Reviewing an antibody Fv against chlamydial dihydroneopterin aldolase

The target was dihydroneopterin aldolase from Chlamydiia, an enzyme of folate biosynthesis; the sequence used may be one domain of it. The binder was an antibody Fv, with its heavy chain written H: and its light chain L:. Numbering runs sequentially along each chain as shown, not by an antibody scheme.

Target sequence: MLGIVGFKNYRLSCIIGVYPYERKHPQELSIDVCYEIDFALITLSDDLSKAVCYASLAEFCSQVAQEGAYQMLETLAHELVLKLADKFSLHWVKVMIRKEKAISLASCTFVELEYGNRLST

Starting binder: VH: EVQLVESGGGLVQPGGSLRLSCSASGFTFNNYSMHWVRQVPGKGLVWISFTDYNGVETAYADSVRGRFIISRDNAKNTLYLEMNNLRGEDTAVYYCAREFFGLADWGQGTLVTVSS VL: DIQLTQSPDSLAVSLGERATINCKSSQSLLDGFSRVMKLNWYQQRPGQPPRLLIHWASKRASGVPDRFSGSGFGTDFTLTITSLQAEDVAIYYCQQSLSHPWTFGQGTKLEIK

In silico complex, binder last:
């Protein structure tokens, strides 16, 4: 039984963007992450040591963003999907990154990127 | 370009100690788990140790547990292997490897010879 | 520890033909939570460090030609090389990444007949 899990609106602070003030002042991003797992094997064991911890995924997202200090959201999204898939052995993962106030009349700009293939579809 | 360069190999007597270093460049070192793998010349590959991206989680092969210590200095982009109480069976080429969907990048290796 | 046994220990195959290398694990390599098979394949040419060919049993690593393919489930895995070329002369290793300590198969030497 395959299902999707993850988190939405994880807020983190990092250096992102190309303008001089952006290179010196951290900005807040909001990140959604979702991935596919097999629920039947997890629920059979009910063993937390066998499950992917949401806090670990979120903390790793913060590290990738903060250590990378990327210029483009697209670069951060690309690095995140690959590194998440690798570190947590995810056959499918999708991220959405939102950056507020980049356009005055829009609530945010965003990038959505996925890696791998869903087995349930 | 990902580069891993091992150093610190050489000749050492049984019971001696040696510290291997692996200098990393071309990637964000702090985002990857790192491994040591050895190979006796003419023989197969043997996994030795790993450390997680932040150095908190480590693991060792039974043959080296208690004698070898893996560590990393993320500020210097360097992986270390401290080898203590060396034995003849520790003679091998030691490779540093980056984990990225398997052991995707390898150094050239450094030879450790344990002989009297 | 998870033991990996490769077969054959060596083989000779003509240029342009197909080579098949098997790897058998002492226990299943299925990661029950992520549903990937934690089995990798490496190539080691003479005098060189190993090169990752396949991860998760069937996923080619970056820059690996299409003539290399992996398959398998549970305990039984296969590396297939089609249209064999001279540069494919090497020792091939399977490796499990399901649990520590990580382990390698004993290696399979591939030669041109």
């Amino acid at each position: 039984m395959l299902g999707i899990v993850g988190f939405k609106n994880y807020r983190l602070s990092c250096i992102i963007g190309v303008y001089p003030y952006e290179r010196k002042h951290p900005q807040e991003l909001s990140i959604d992450v979702c991935y596919e797992i097999d629920f039947a094997l997890i629920t059979l064991s009910d063993d937390l040591s066998k499950a992917v911890c949401y806090a670990s995924l979120a903390e790793f997202c913060s590290q990738v963003a903060q250590e990378g200090a990327y210029q483009m959201l697209e670069t951060l999204a690309h690095e995140l999907v690959l590194k998440l898939a690798d570190k947590f052995s995810l056959h499918w993962v999708k991220v959405m990154i939102r950056k507020e106030k980049a356009i005055s009349l829009a609530s945010c700009t965003f990038v959505e990127l996925e890696y791998g293939n869903r087995l349930s579809t | 370009e990902v580069q891993l360069v091992e150093s610190g190999g050489g000749l050492v007597q049984p019971g001696g100690s040696l510290r291997l270093s692996c200098s990393a460049s071309g990637f964000t070192f702090n985002n990857y788990s790192m491994h040591w793998v050895r190979q006796v010349p003419g023989k197969g590959l043997v996994w030795i140790s790993f450390t997680d991206y932040n150095g908190v989680e480590t693991a060792y092969a039974d043959s080296v547990r208690g004698r070898f210590i893996i560590s990393r200095d993320n500020a210097k982009n360097t992986l270390y292997l401290e080898m203590n109480n060396l034995r003849g069976e520790d003679t091998a080429v030691y490779y540093c490897a980056r984990e990225f969907f398997g052991l995707a990048d390898w150094g050239q290796g450094t030879l450790v010879t344990v002989s009297s | 520890d998870i033991q990996l046994t490769q077969s054959p220990d060596s083989l000779a195959v003509s240029l342009g033909e197909r080579a098949t290398i098997n790897c058998k694990s002492s226990q299943s390599l299925l990661d029950g939570f992520s549903r990937v098979m934690k089995l990798n394949w490496y190539q080691q040419r003479p005098g060189q460090p190993p090169r990752l060919l396949i991860h998760w049993a069937s996923k080619r690593a970056s820059g690996v030609p299409d003539r290399f393919s992996g398959s398998g489930f549970g305990t039984d895995f296969t590396l297939t090389i089609t249209s064999l070329q001279a540069e494919d002369v090497a020792i091939y290793y399977c490796q499990q990444s399901l649990s520590h300590p990580w382990t390698f198969g004993q290696g399979t030497k591939l030669e041109i007949k």

The site combined a helical surface with a neighboring strand and loop region. On the helices, target residues F60, Q63, V64, E67, L82, K83, D86 and K87 offered a mix of apolar and charged surface, which the heavy chain covered. The light chain reached target D38 on a strand, I42 and K50 on helices, and the loop at S89 and H91. Structures and binding effects here are both computed estimates, and only experiments could confirm them. Each mutant was compared with the best design so far, called the reference; the first reference was the starting binder.

The first mutant carried H: F to R at position 100, in CDR-H3. The phenylalanine had packed against target L82 and D86. Note re H:F100R: it was predicted to weaken affinity for the target, by a plain margin, and the reference stayed as it was. The model gave no dependable placement for the arginine. Its charge could in principle have suited D86, so the likelier cost was the loss of an apolar aromatic ring beside L82.

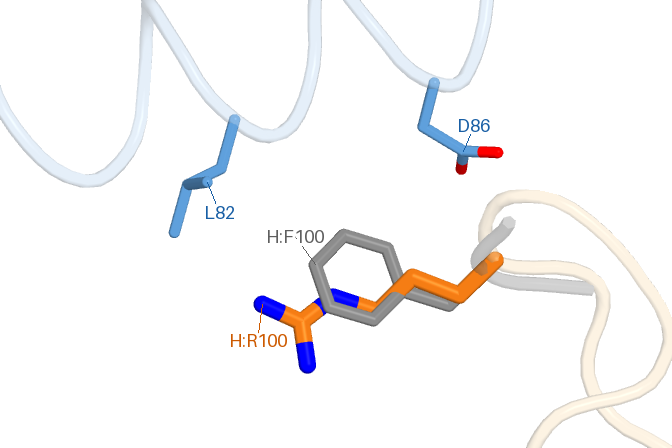
H: F to R at position 100, modeled onto the reference's pose, with the old side chain in gray, the new one in orange and target residues L82 and D86 in blue. Only one of the repeated predictions is pictured each time, with dashes for its possible hydrogen bonds; the description keeps to bonds found in a majority of the models.

Next came H: N to R at position 31, in CDR-H1, where the asparagine had sat against target V64 and K83. With this substitution made, the binder was predicted to grip the target much more loosely than the reference did, so the reference was kept. The arginine's position was uncertain, but a positive charge brought near K83 would plausibly have been repelled.

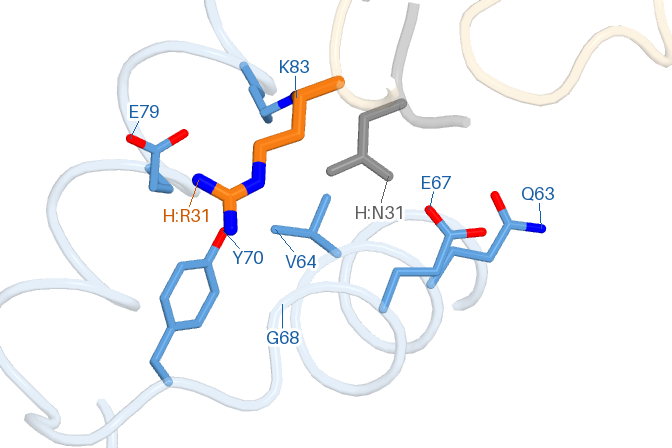
H: N to R at position 31, shown near target residues Q63, V64, E67 and K83.

The third mutant had L: K to M at position 38, in CDR-L1. The lysine had hydrogen-bonded to target S89. On the matter of L:K38M, predicted binding suffered badly, and the lysine stayed in the reference. No reliable pose emerged for the methionine, whose apolar side chain could not have replaced that hydrogen bond.

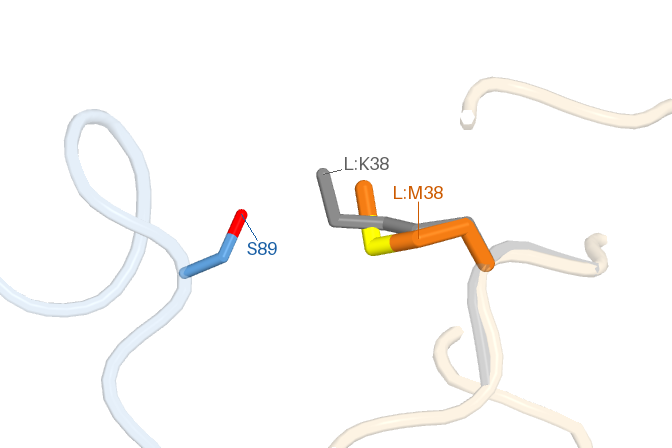
L: K to M at position 38, modeled onto the reference's pose, beside target residue S89.

Two substitutions were then made together: H: F to R at position 100 again, and L: S to D at position 99, in CDR-L3. The phenylalanine touched target L82 and D86 as before, while the serine had no steady contact with the target. What was modeled in this case was the pair, and it appeared to impair predicted binding severely; neither change was carried forward. Neither new side chain was placed with confidence. Arginine alone had cost less, which hints that the aspartate added harm, though the contacts do not show how.

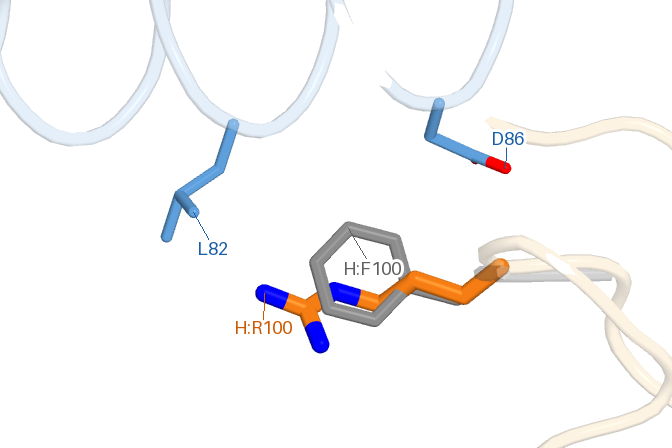
H: F to R at position 100, from the mutant that also carried L: S to D at position 99, modeled onto the reference's pose near target residues L82 and D86.

Scored next was H: N to Y at position 30, in CDR-H1. The asparagine had packed against target E67 and hydrogen-bonded to it, while its backbone hydrogen-bonded to Q63. Predicted verdict: a large loss, with the reference unchanged. The tyrosine could not be placed securely. Its much larger aromatic side chain may simply have been too bulky for a spot that a small polar residue had filled.

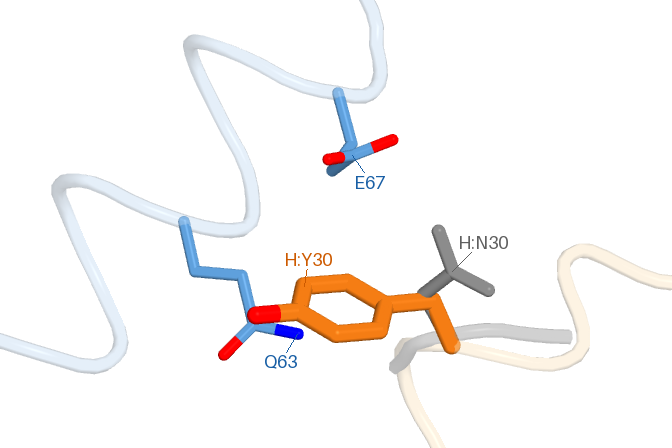
H: N to Y at position 30, with target residues Q63 and E67.

Another paired mutant combined H: F to K at position 100 with L: F to R at position 33, in CDR-L1. The first phenylalanine packed on target L82 and D86, the second on I42 and K50. Note re this pair: it was predicted to weaken affinity for the target greatly, and both phenylalanines were retained. Neither replacement had a trustworthy pose. Arginine near K50 would have set like charges close together, a possible contributor, but the pair does not reveal each change's share.

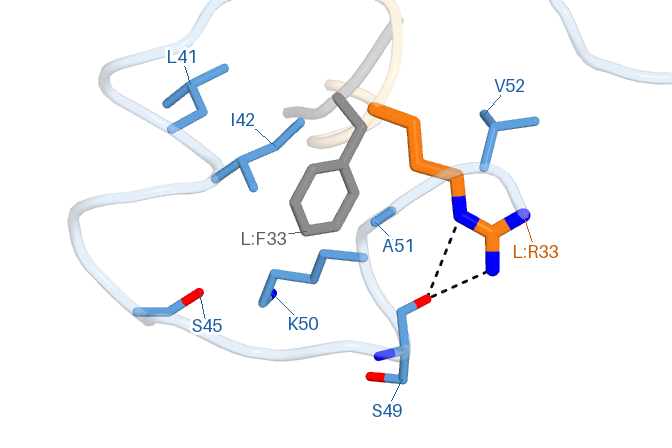
L: F to R at position 33, from the mutant that also carried H: F to K at position 100, with target residues L41, I42, K50 and V52.

Attention moved to L: L to R at position 30, in CDR-L1, where the leucine had made no steady contact with the target. With the arginine in place, the binder was predicted to grip the target more tightly than the reference did, and it became the new reference. The arginine formed a salt bridge with target D38, while L:S34 lost its packing against S89. Gaining an opposite-charge pair where there had been no contact probably explains the improvement.

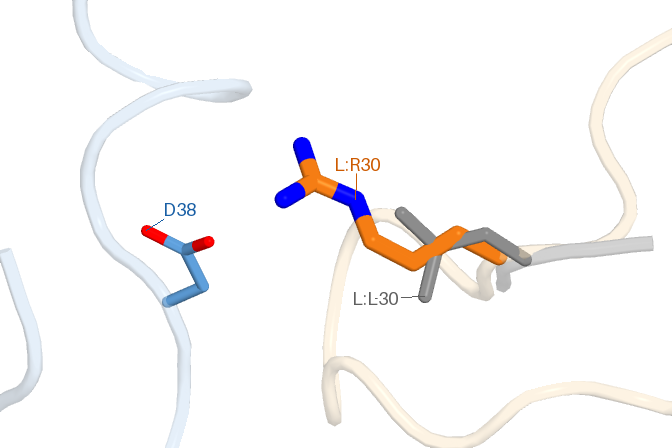
L: L to R at position 30, with target residue D38.

On that reference, H: Y to W at position 32, in CDR-H1, was tried. The tyrosine had both packed against target K83 and hydrogen-bonded to it. On the matter of H:Y32W, predicted binding suffered heavily, and the tyrosine was kept. The tryptophan's placement was unclear. It is aromatic too, but it is larger and lacks the tyrosine hydroxyl, so the hydrogen bond was probably at risk.

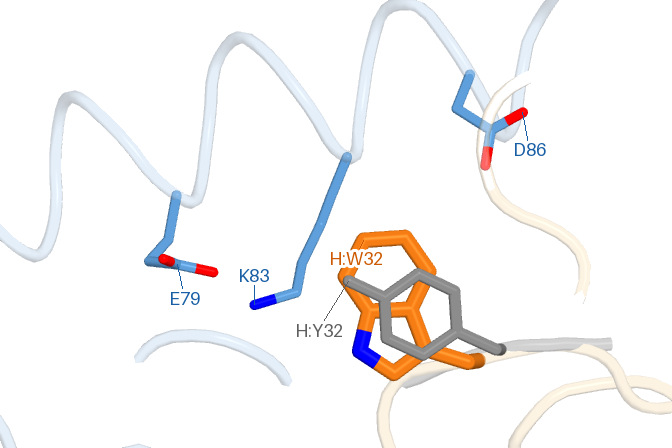
H: Y to W at position 32, with target residues E79, K83 and D86.

The following mutant had H: F to L at position 101, in CDR-H3. The phenylalanine had packed among target A85, D86 and Y115, and its backbone had hydrogen-bonded to D86. What was modeled in this case appeared to impair predicted binding strongly, and the reference did not change. The leucine had no well-defined pose. It is apolar but smaller and not aromatic, so it likely filled the space less well.

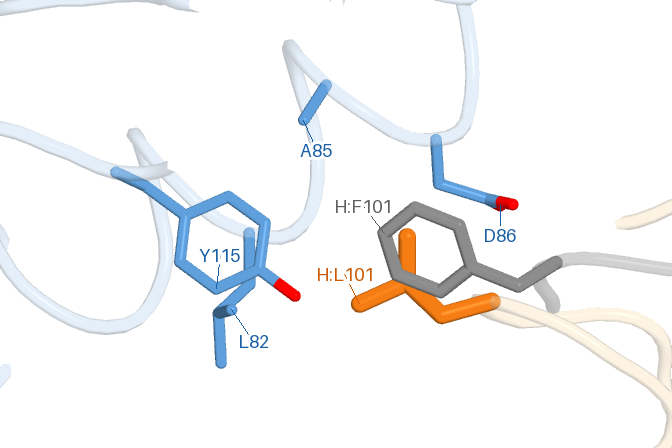
H: F to L at position 101, with target residues L82, A85, D86 and Y115.

Position 31 of the heavy chain was revisited with H: N to Y. In the current reference the asparagine hydrogen-bonded to target Q63 and packed on K83. Predicted verdict: a large loss, and the asparagine remained. The tyrosine was not confidently positioned either. Arginine had also failed here in the predictions, and since tyrosine carries no charge, the bulk shared by both may have mattered as well as any repulsion.

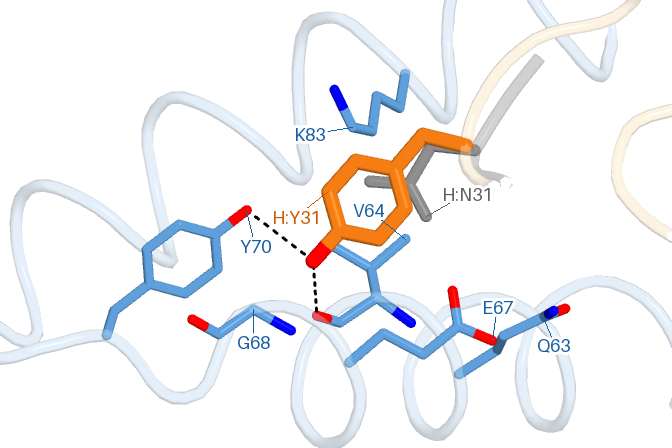
H: N to Y at position 31, with target residues Q63, V64, E67 and K83.

Then came H: F to Y at position 101. The phenylalanine still packed on target A85, D86 and Y115, with its backbone hydrogen bond to D86. Note re H:F101Y: it was predicted to weaken affinity for the target sharply, and phenylalanine was kept. The model was unsure where the tyrosine sat. Here the ring was preserved, so the added polar hydroxyl is the likelier problem.

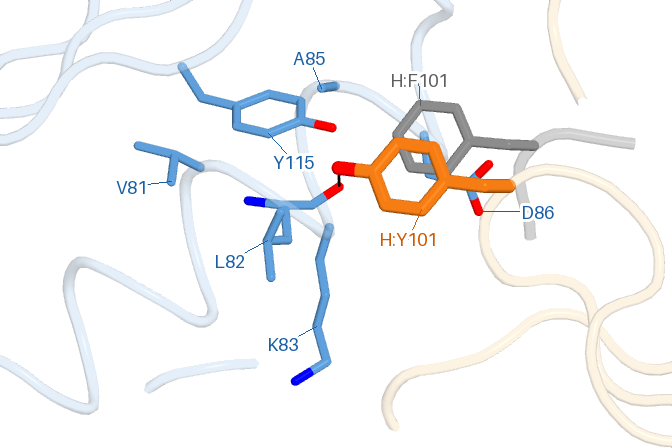
H: F to Y at position 101, with target residues L82, A85, D86 and Y115.

The next mutant carried L: S to N at position 34, in CDR-L1. The serine side chain had hydrogen-bonded to the backbone of target S89, and the serine's own backbone to H91. With asparagine there, the binder was predicted to grip the target more tightly than the reference did, and it became the new reference. The asparagine kept the bond to S89's backbone but lost the one to H91. Elsewhere, H:F101 gained contact with L82, L:R30 with L41, and L:D31 a hydrogen bond to S89, while L:R35 lost packing on L2 and D38, and L:K38 on S89. These mixed changes do not clearly explain the gain.

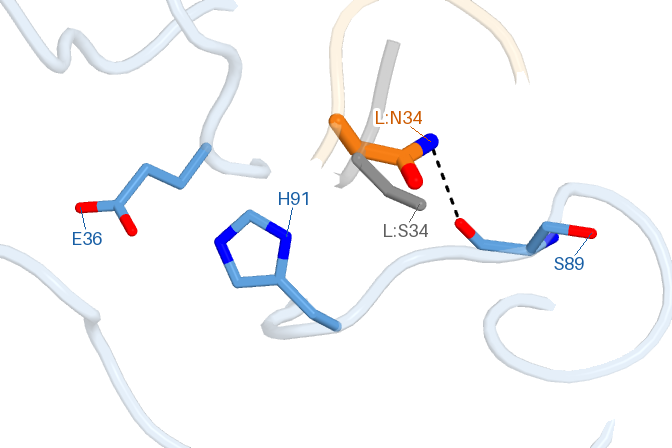
L: S to N at position 34, with target residues E36, S89 and H91.

Position 30 of the heavy chain was revisited with H: N to H. The asparagine still packed on target E67 and hydrogen-bonded to it, with its backbone bonded to Q63. On the matter of H:N30H, predicted binding suffered plainly, so the asparagine stayed. The histidine kept all of those contacts, and only H:F101's packing on L82 disappeared. The contacts therefore offer little explanation.

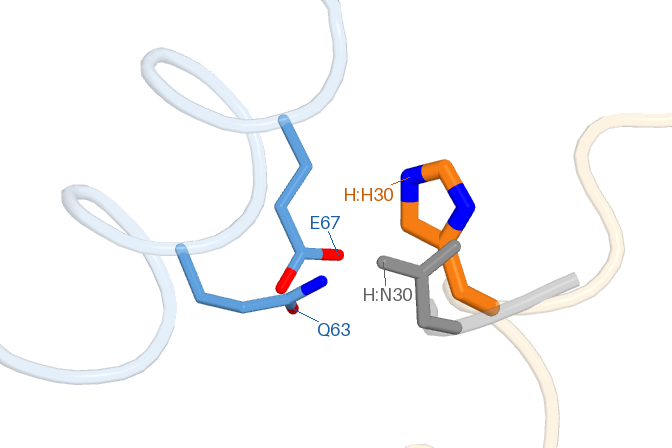
H: N to H at position 30, with target residues Q63 and E67.

A further pair joined L: D to N at position 31 with L: F to H at position 33, both in CDR-L1. The aspartate had hydrogen-bonded to target S89. The phenylalanine had packed on L41, I42, K50 and A51, and its backbone had bonded to that of D38. What was modeled in this case appeared to enhance predicted binding, and both substitutions entered the reference. N31 now hydrogen-bonded to S89's backbone. H33 kept the backbone link to D38, packed on I37 and V52, and hydrogen-bonded to the backbone of F88. That added polar contact may have helped, but the two effects cannot be separated.

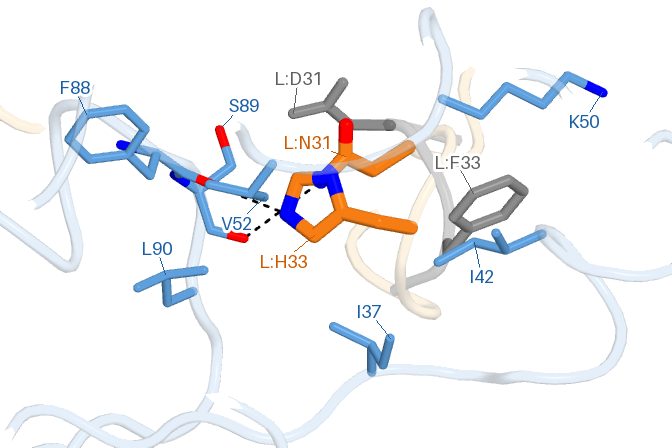
L: D to N at position 31 and L: F to H at position 33, with target residues I37, K50, V52, F88 and S89.

This last reference was the best design overall. It differed from the starting binder by L:L30R, L:D31N, L:F33H and L:S34N, and was predicted to bind far better, with moderate confidence in its interface.

Best binder: VH: EVQLVESGGGLVQPGGSLRLSCSASGFTFNNYSMHWVRQVPGKGLVWISFTDYNGVETAYADSVRGRFIISRDNAKNTLYLEMNNLRGEDTAVYYCAREFFGLADWGQGTLVTVSS VL: DIQLTQSPDSLAVSLGERATINCKSSQSLRNGHNRVMKLNWYQQRPGQPPRLLIHWASKRASGVPDRFSGSGFGTDFTLTITSLQAEDVAIYYCQQSLSHPWTFGQGTKLEIK

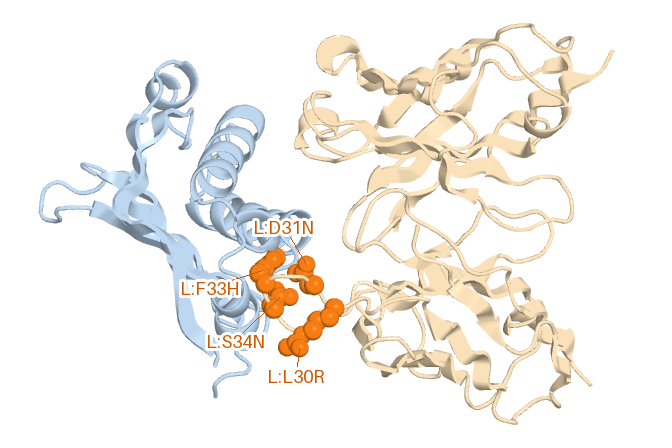
The whole complex, with the target in pale blue, the binder in pale orange, and the side chains that differ from the starting binder as orange spheres.

For this target, the predictions favor a heavy chain that keeps its small polar and aromatic residues facing the helices. Asparagine was preferred at H:30, where tyrosine and even a contact-preserving histidine scored worse, and at H:31, where arginine and tyrosine both did. Tyrosine suited H:32 beside K83. Phenylalanine was favored at H:101, over both a smaller apolar residue and a more polar ring, and at H:100, where arginine alone was worse and lysine was seen only in a losing pair.

On the light chain, the predictions favor positive charge at L:30, facing D38, and lysine at L:38, bonded to S89. Asparagine was preferred to serine at L:34, for reasons that remain unclear. Asparagine at L:31 with histidine at L:33 worked as a pair, so their separate worth is unknown. Best avoided are positive charge near K83, bulk at H:30 and H:31, and an apolar replacement at L:38. Arginine at L:33 and aspartate at L:99 deserve caution too, though each was tried only alongside another change. Still untested were H:Y53, which packed on F60, Q63 and K87; L:R35, paired with D38; and H:E99, whose negative charge lay close to that of D86.